The starting design was a nanobody of 112 residues, set against a largely helical surface of the bacterial alkyl hydroperoxide reductase AhpD. Computed structures and interface assessments, not experiments, lie behind every contact and outcome described here.

Target sequence: MGNSPAALNAYLAMSGALAEGDLKPADREAVYLAVSVGNGCQYCVSAHTVIAKKAGLLEEETLAVRRFESPDAKRAALLEFVRKVIAAKGFVADAEIEAVRTAGYSSGQIAEAVGYIGLATFSNLFNHVNDTELDFPAAKELES

Starting nanobody: EVQLVESGGGLVQAGGSLRLSCVASGITFLSFLMAWYRQPPGNERDWVATIMGKFTFYADSVKGRFTVSRDNAKNTLYLQMNSLEPEDTATYYCWDHELDIWGQGTLVTVSS

A model of the two together, with the target as the first chain:
Amino acid sequence: MGNSPAALNAYLAMSGALAEGDLKPADREAVYLAVSVGNGCQYCVSAHTVIAKKAGLLEEETLAVRRFESPDAKRAALLEFVRKVIAAKGFVADAEIEAVRTAGYSSGQIAEAVGYIGLATFSNLFNHVNDTELDFPAAKELES
Amino acid sequence: EVQLVESGGGLVQAGGSLRLSCVASGITFLSFLMAWYRQPPGNERDWVATIMGKFTFYADSVKGRFTVSRDNAKNTLYLQMNSLEPEDTATYYCWDHELDIWGQGTLVTVSS
């Protein structure tokens, strides 16, 4: 039995629109991967590690990104912003936005990064729904 | 490198069943959104079914007859096709939305 086409169409439309944006593929996947770790989606972490490498991240960087870090100082600033947005549910100070701009991201790219937080969270939560028994034995708790 | 390989196609009589498999190699998990498409001879590729997480979606022409599923432990996407009709004759492809890659296809022929 099929489910709501609206949910499928929403994910596809958002994914397609963001894919046309200015944020580089490596940054997109770094955000996606980091958010997936933060949301505790091990399946998503595994999948997006592969995708991130295809987008140009080295193995070592995929491990750092899972901690919202990067050896690339520009990307590290982006990931720190993403970490703060998630922790504060978007209530970040103007100085935090300016730090990302100073690192070299345009206002459009910053908006796209917030978009990728949403896109990753969508997929993370969809993978969790109806997967409770499978997730509990294998899932790792997030450490704060 | 990540590859998708379909199998399970063949010749079947109308009213019969087949189960197609799409095995992903080069990764340990299937992507969040995967789909089946089919290309009838001489026609464009048509959408058949999508699995998004554990949620499934079907084209009207196959609803109630086809079932898409996945086994993440085997890195395999399945398409169970029941009550097959001659118009189901096509090359069936799996697609990984996240990686934007396609398999090579498996031919299904449904005879009268």
């Amino acid at each position: 039995m099929g489910n709501s086409p609206a949910a499928l169409n929403a994910y596809l439309a958002m994914s397609g629109a963001l894919a046309e944006g200015d944020l580089k593929p490596a940054d997109r996947e770094a955000v996606y991967l980091a958010v997936s770790v933060g949301n505790g989606c091990q399946y998503c972490v595994s999948a997006h590690t592969v995708i991130a490498k295809k987008a140009g991240l080295l193995e070592e960087e995929t491990l750092a990104v899972r901690r919202f870090e990067s050896p690339d100082a520009k990307r590290a600033a982006l990931l720190e912003f993403v970490r703060k947005v998630i922790a504060a549910k978007g209530f970040v100070a103007d100085a935090e936005i300016e730090a990302v701009r100073t690192a070299g991201y345009s206002s459009g790219q910053i908006a796209e990064a917030v978009g990728y937080i949403g896109l990753a969270t969508f997929s993370n939560l969809f993978n969790h729904v109806n997967d409770t028994e499978l997730d509990f034995p294998a899932a790792k708790e997030l450490e704060s | 490198e990540v590859q998708l390989v379909e199998s399970g196609g063949g010749l079947v009589q109308a009213g019969g069943s087949l189960r197609l498999s799409c095995v992903a190699s080069g990764i340990t998990f299937l992507s969040f959104l995967m789909a089946w498409y089919r290309q009838p001879p001489g026609n464009e590729r048509d959408w058949v079914a999508t699995i998004m997480g554990k949620f499934t979606f079907y084209a009207d022409s196959v609803k109630g007859r086809f079932t898409v599923s996945r086994d993440n432990a085997k890195n395999t996407l399945y398409l169970q096709m029941n009550s097959l009709e001659p118009e189901d004759t096509a090359t069936y492809y799996c697609w990984d939305h996240e990686l934007d890659i396609w398999g090579q296809g498996t031919l299904v022929t449904v005879s009268s």

Residues are numbered sequentially along each chain, not by an antibody scheme. In the binder's CDR1, Phe32 sat among the target's Tyr11, Phe122, Ser123, Phe126 and Asn127, with Leu33 against Leu8, Tyr11 and Leu12. From CDR2, Met52 shared much of that hydrophobic surface, while Phe57 lay along the target's Asn3, Pro5 and Leu8. CDR3 reached the target's Tyr11, Leu12, Ile51 and Lys54, and framework residues Arg70 and Asn72 met its Tyr43.

I27V and L99M together had no appreciable effect on predicted binding to the target. In CDR1, the smaller Val27 still reached the target's Val50. In CDR3, Met99 kept the contact with the target's Ile51 and added Val50, but lacked the backbone hydrogen bond that Leu99 had made to the target's Lys54. These modest differences may have offset each other, and the starting design remained the current lead.

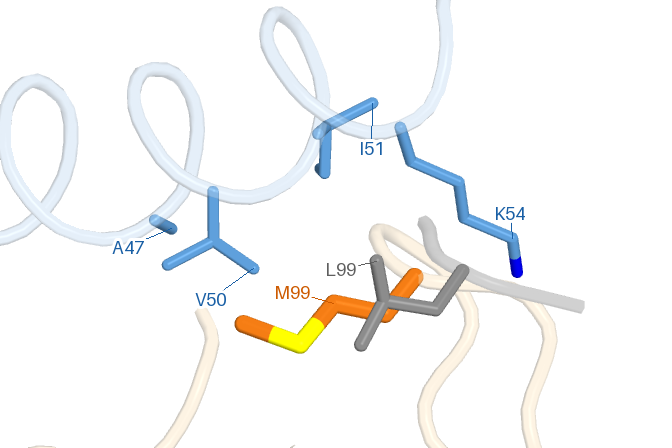
L99M beside the target's Val50, Ile51 and Lys54, with the old side chain gray, the new one orange and target residues blue. The close-ups each come from a single predicted structure, whose polar contacts are dashed; a bond that most other predictions lack is treated as absent in the text.

With L30F, predicted binding held steady. Leu30 in CDR1 had hydrogen-bonded to the target's Tyr43 through its backbone, whereas Phe30 only grazed that residue. Hydrogen bonds from the binder's Lys54 and Leu99 also disappeared. The ring found no close partner, and the contacts did not explain why these losses cost so little. The change was not kept.

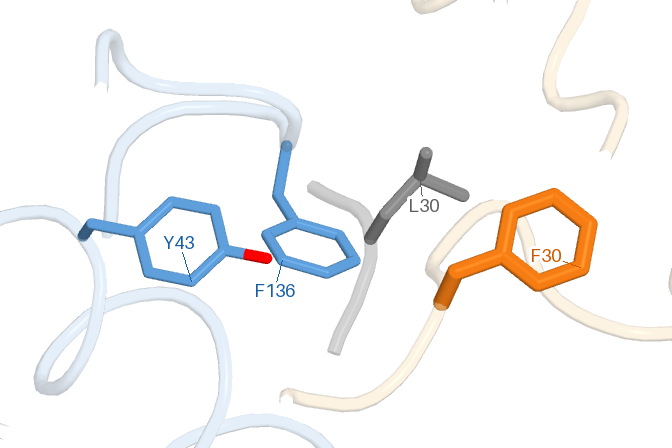
L30F near the target's Tyr43 and Phe136.

F55Y and F57Q, placed together in CDR2 of the current lead, appeared unfavorable to modeled binding. Phe55 had rested against the target's Phe126, and Phe57 against Asn3, Pro5 and Leu8. The variant could not be placed reliably on the target, so its contacts were unknown. Both changes added polarity at largely hydrophobic contacts, but neither could be blamed alone, and both were dropped.

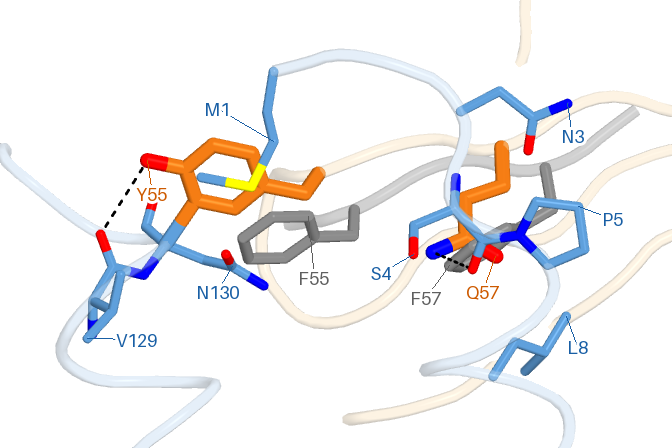
F55Y and F57Q, with target residues including Asn3, Pro5, Leu8 and Asn130.

In the modeled complex, the T56N variant bound about as favorably as the current lead. Residue 56 in CDR2 hydrogen-bonded to the target's Asn3 through its backbone both before and after, which probably made the side chain unimportant. The binder's Lys54 lost its hydrogen bond to the backbone of the target's Asn130 without evident cost. Thr56 stayed.

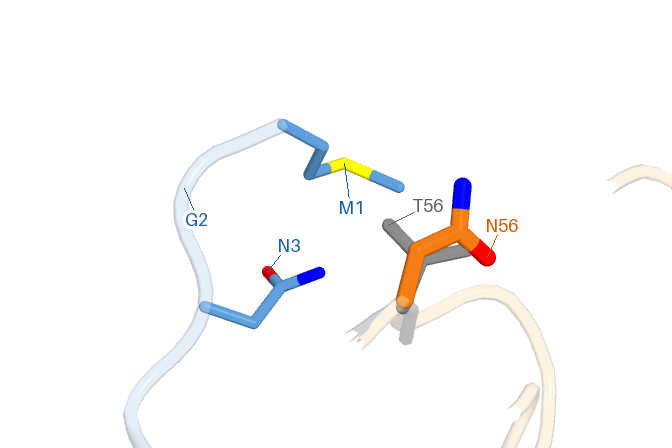
T56N beside the target's Met1, Gly2 and Asn3.

Given F29W and F57N, the binder was predicted to bind the target worse. Phe29 in CDR1 had touched the target's Ser46, and no dependable pose emerged for the variant. Tryptophan may have been too bulky there, or asparagine too small and polar to cover the target's Pro5 and Leu8. This was another setback involving the loss of Phe57, although again with a companion change. Neither was retained.

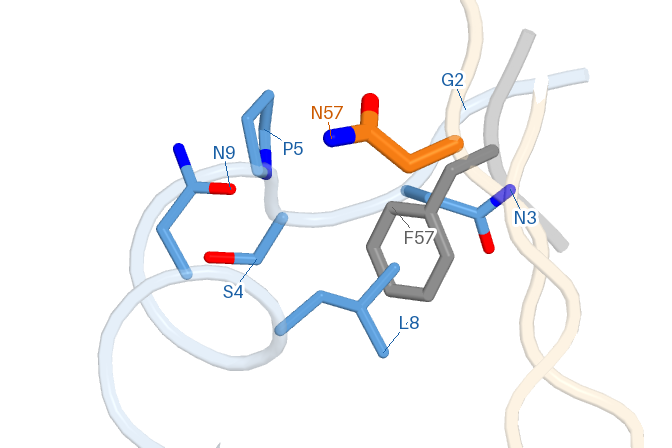
F57N near the target's Asn3, Pro5 and Leu8.

When F32E was modeled, the complex was destabilized. Phe32 had been surrounded by target side chains, including the rings of Tyr11, Phe122 and Phe126, and with glutamate the binding position became uncertain. Burying a carboxylate among aromatic rings is costly, and doing so here would also have removed a broad nonpolar contact. The current lead kept Phe32.

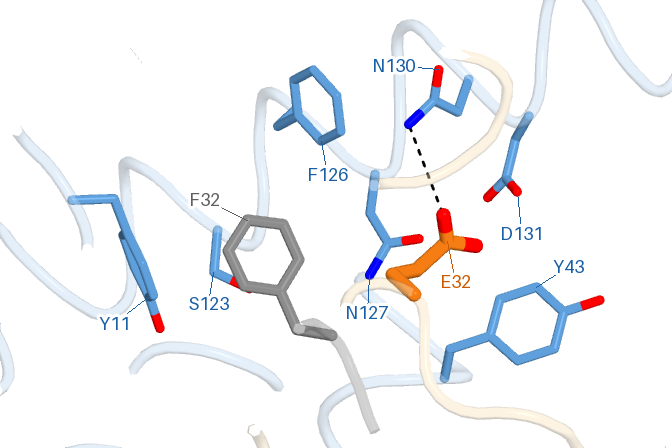
F32E among the target's Tyr11, Ser123, Phe126 and Asn127.

G53S with Y58G was favorable for predicted binding to the target. Gly53 in CDR2 had only brushed the target's Asn127, whereas Ser53 lay against Phe126 and hydrogen-bonded to Asn127 and Asn130. A small hydroxyl side chain plausibly suited these amides at the edge of the aromatic patch. Position 58 had no consistent target contact in either form, so serine offered the more visible explanation, though it was not tested alone. The binder's Phe32 lost touch with Asn127, and its Lys54 lost the hydrogen bond to Asn130. This variant became the current lead.

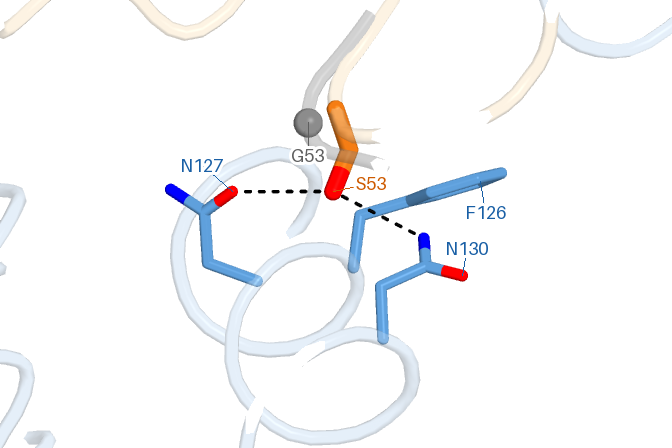
G53S beside the target's Phe126, Asn127 and Asn130.

With L30Y and T50R, computed binding stayed about level. Tyr30 leaned against the target's Tyr43 in place of the earlier backbone hydrogen bond, and the binder's Arg70 also lost its bond to Tyr43. In CDR2, Arg50 touched the target's Leu8 as threonine had, presumably through its aliphatic stem. The binder's Phe32 gained contact with the target's Asn127, and its Glu98 with Tyr11. Gains and losses seemed to balance, and neither change was adopted.

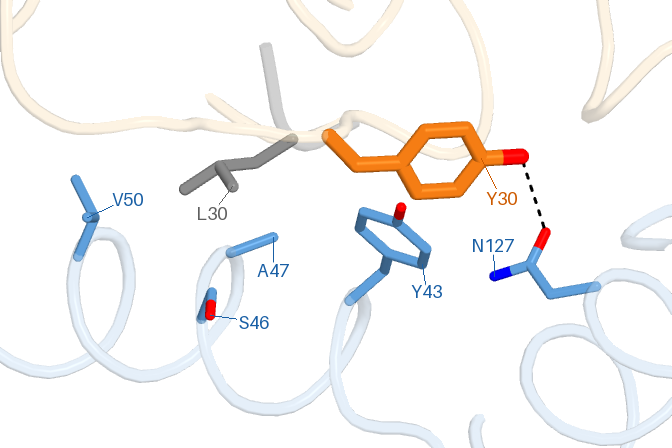
L30Y near the target's Tyr43, Ser46 and Ala47.

F29V and D100P, introduced into the current lead, seemed favorable to modeled binding. By this stage Phe29 was only skimming the target's Tyr43, while Val29 settled against Tyr43, Ser46 and Ala47. A compact, branched side chain apparently fitted this helix surface better than a large ring. Residue 100 in CDR3 made no lasting target contact as aspartate or proline, but nearby Glu98 gained packing against the target's Tyr11, so proline may have helped shape the loop. The pair was carried forward, with the credit undivided.

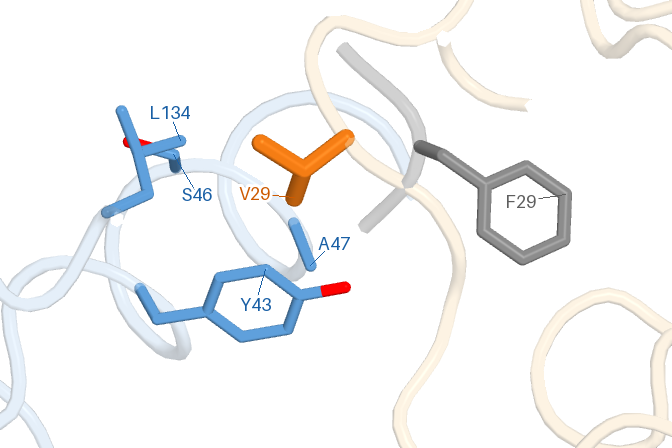
F29V against the target's Tyr43, Ser46 and Ala47.

In the computed complex, the H97W variant bound far less favorably than the current lead. His97 in CDR3 had lain against the target's Leu12, and the tryptophan variant yielded no trustworthy arrangement. Although tryptophan often pairs well with leucine, its larger ring system may have crowded the target helix or disturbed the loop. His97 was retained.

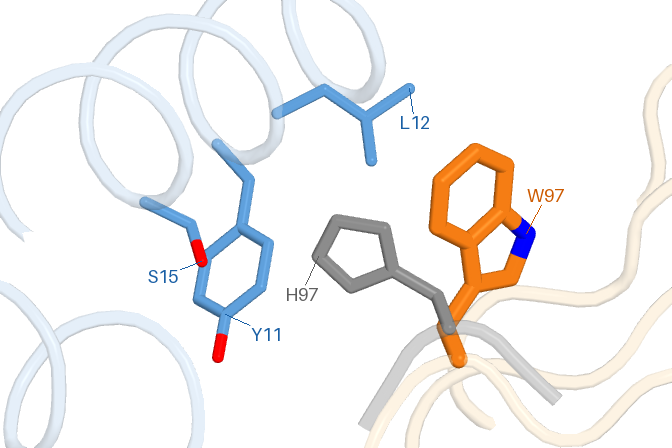
H97W near the target's Tyr11, Leu12 and Ser15.

Given V29S, the binder was expected to bind less well. Ser29 still touched the target's Tyr43 but no longer reached Ser46 or Ala47, and the binder's Leu30, Arg70 and Asn72 all lost hydrogen bonds to Tyr43. A new contact between its Ser53 and the target's Asn130 did not compensate. Small size alone therefore seemed insufficient: valine's methyl groups probably filled the space and steadied the surrounding network. Val29 stayed.

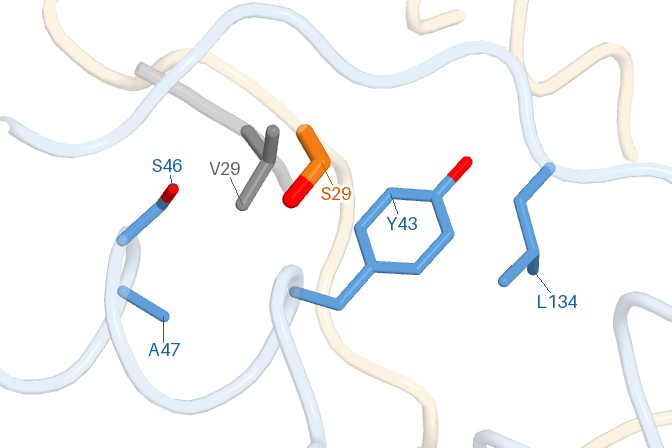
V29S beside the target's Tyr43, Ser46 and Ala47.

When T28N was modeled, the complex was essentially unaffected. Thr28 in CDR1 had hydrogen-bonded to the backbone of the target's Ser46, while Asn28 made only glancing contact there. The binder's Leu99 regained its backbone hydrogen bond to the target's Lys54. Either that made up the difference or the threonine bond mattered little. The current lead was unchanged.

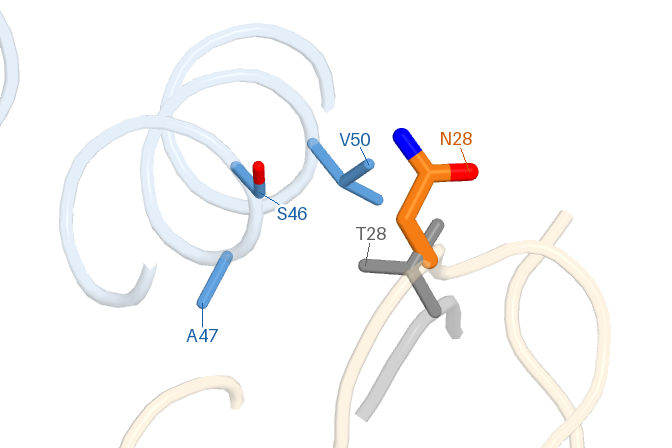
T28N near the target's Ser46, Ala47 and Val50.

T28S plus F57M was unfavorable for predicted binding. Ser28 lost the hydrogen bond to the target's Ser46, and Met57 kept contact with Pro5 and Leu8 but not Ser4. The binder's Leu33 drew away from the target's Leu8, and its Glu98 stopped packing against Tyr11, though its Lys54 and Phe55 gained contacts. Since T28N had lost the same bond harmlessly, suspicion fell on replacing the flat Phe57 ring, but this remained an inference. Both changes were discarded.

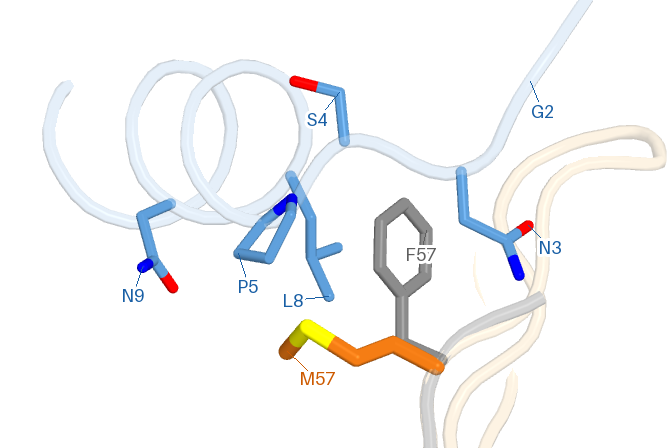
F57M beside the target's Ser4, Pro5 and Leu8.

With T50Y, predicted binding improved. Thr50 had reached only the target's Leu8, whereas Tyr50 spanned Leu8 and Leu12. Its ring probably covered the leucines of this helix more fully than threonine or the earlier arginine, neither of which had reached Leu12. Elsewhere, the binder's Ser53 gained contact with the target's Asn130, and its Ile27 lost the target's Val50. The variant became the current lead.

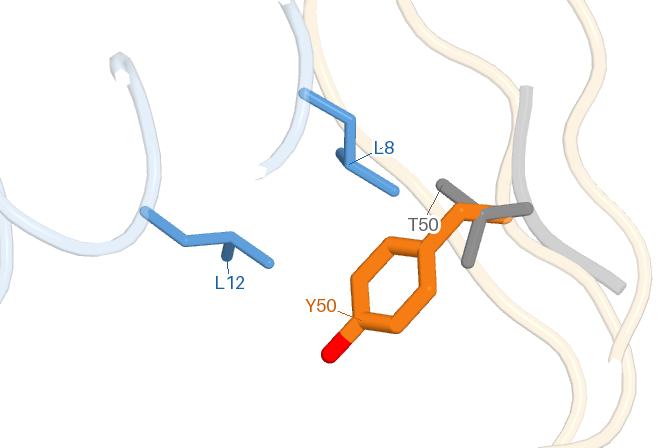
T50Y against the target's Leu8 and Leu12.

F55N, placed in the current lead, appeared favorable to computed binding. Phe55 had lain against the target's Asn3, Phe126 and Asn130. Asn55 still touched Asn3 and Phe126, and added hydrogen bonds to Asn3 and Asn130, while the binder's Ser53 shifted its packing from Asn130 to Phe126. A short amide apparently suited this partly polar site by pairing with groups that a phenyl ring could only cover. The change was kept.

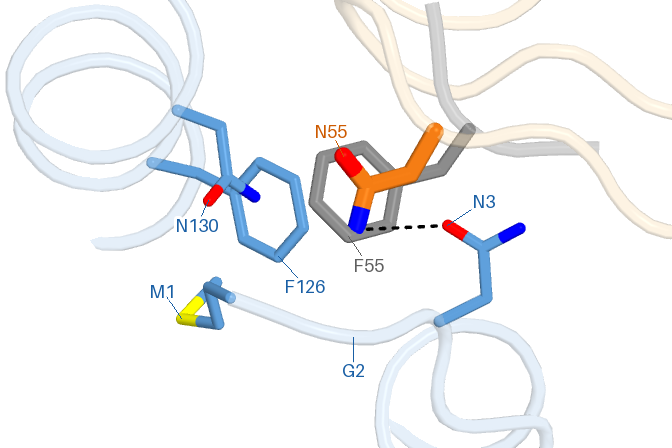
F55N among the target's Asn3, Phe126 and Asn130.

In the modeled complex, the variant with T28L and F32Y bound much less favorably than the current lead. It had no convincing placement on the target. Leu28 could not have made threonine's side-chain hydrogen bond to the target's Ser46, although that bond had seemed dispensable. The binder's Tyr32 would have pushed a hydroxyl into the snug aromatic site that had already rejected glutamate. That made F32Y the likelier cause, but leucine's bulk could not be excluded, and neither change was kept.

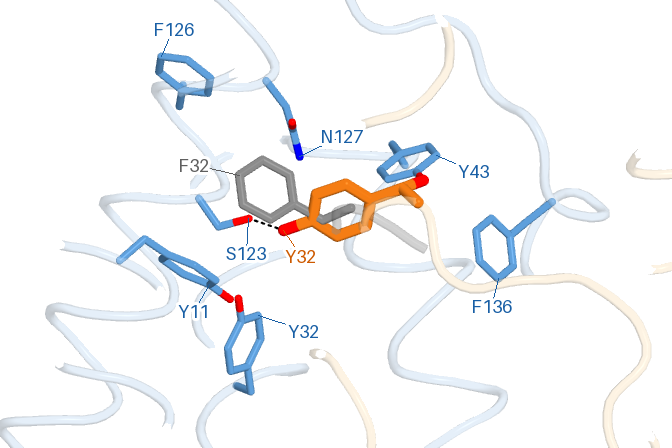
F32Y with target residues including Tyr11, Ser123, Phe126 and Asn127.

The best design overall carried F29V, T50Y, G53S, F55N, Y58G and D100P. It was predicted to bind far better than the starting nanobody, with a confidently modeled interface.

Final nanobody: EVQLVESGGGLVQAGGSLRLSCVASGITVLSFLMAWYRQPPGNERDWVAYIMSKNTFGADSVKGRFTVSRDNAKNTLYLQMNSLEPEDTATYYCWDHELPIWGQGTLVTVSS

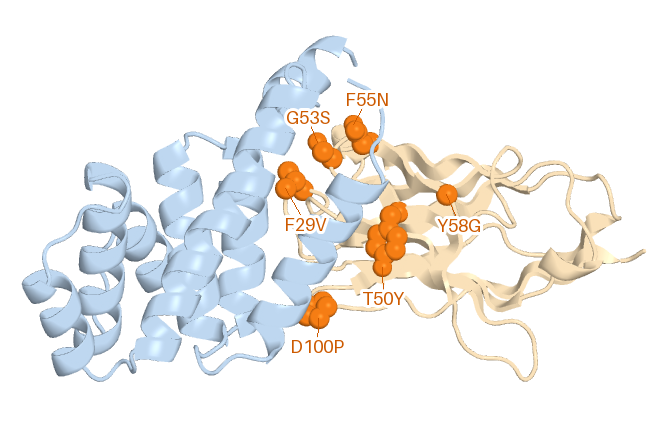
The whole final complex, with the target pale blue, the binder pale orange and side chains that differ from the start shown as orange spheres.

The predictions favored a hydrophobic center over the target's Leu8, Tyr11, Leu12, Phe122 and Phe126, supplied by the binder's Phe32, Leu33, Tyr50 and Met52, though positions 33 and 52 were never varied. Phe57 extended this cover to the target's Pro5. At the rim, they favored short polar side chains, Ser53 and Asn55, for hydrogen bonding to the target's Asn3, Asn127 and Asn130. Beside the target's Tyr43, Ser46 and Ala47, they favored a compact nonpolar residue such as Val29. Binder positions 27, 30, 56 and 99 tolerated the substitutions tried, and the separate contributions of Gly58 and Pro100 remained unknown. The modeled outcomes argued against glutamate at binder position 32, tryptophan at 97 and serine at 29. Less certainly, because they came only from paired changes, they also argued against tyrosine at 32 and against giving up the ring at 57.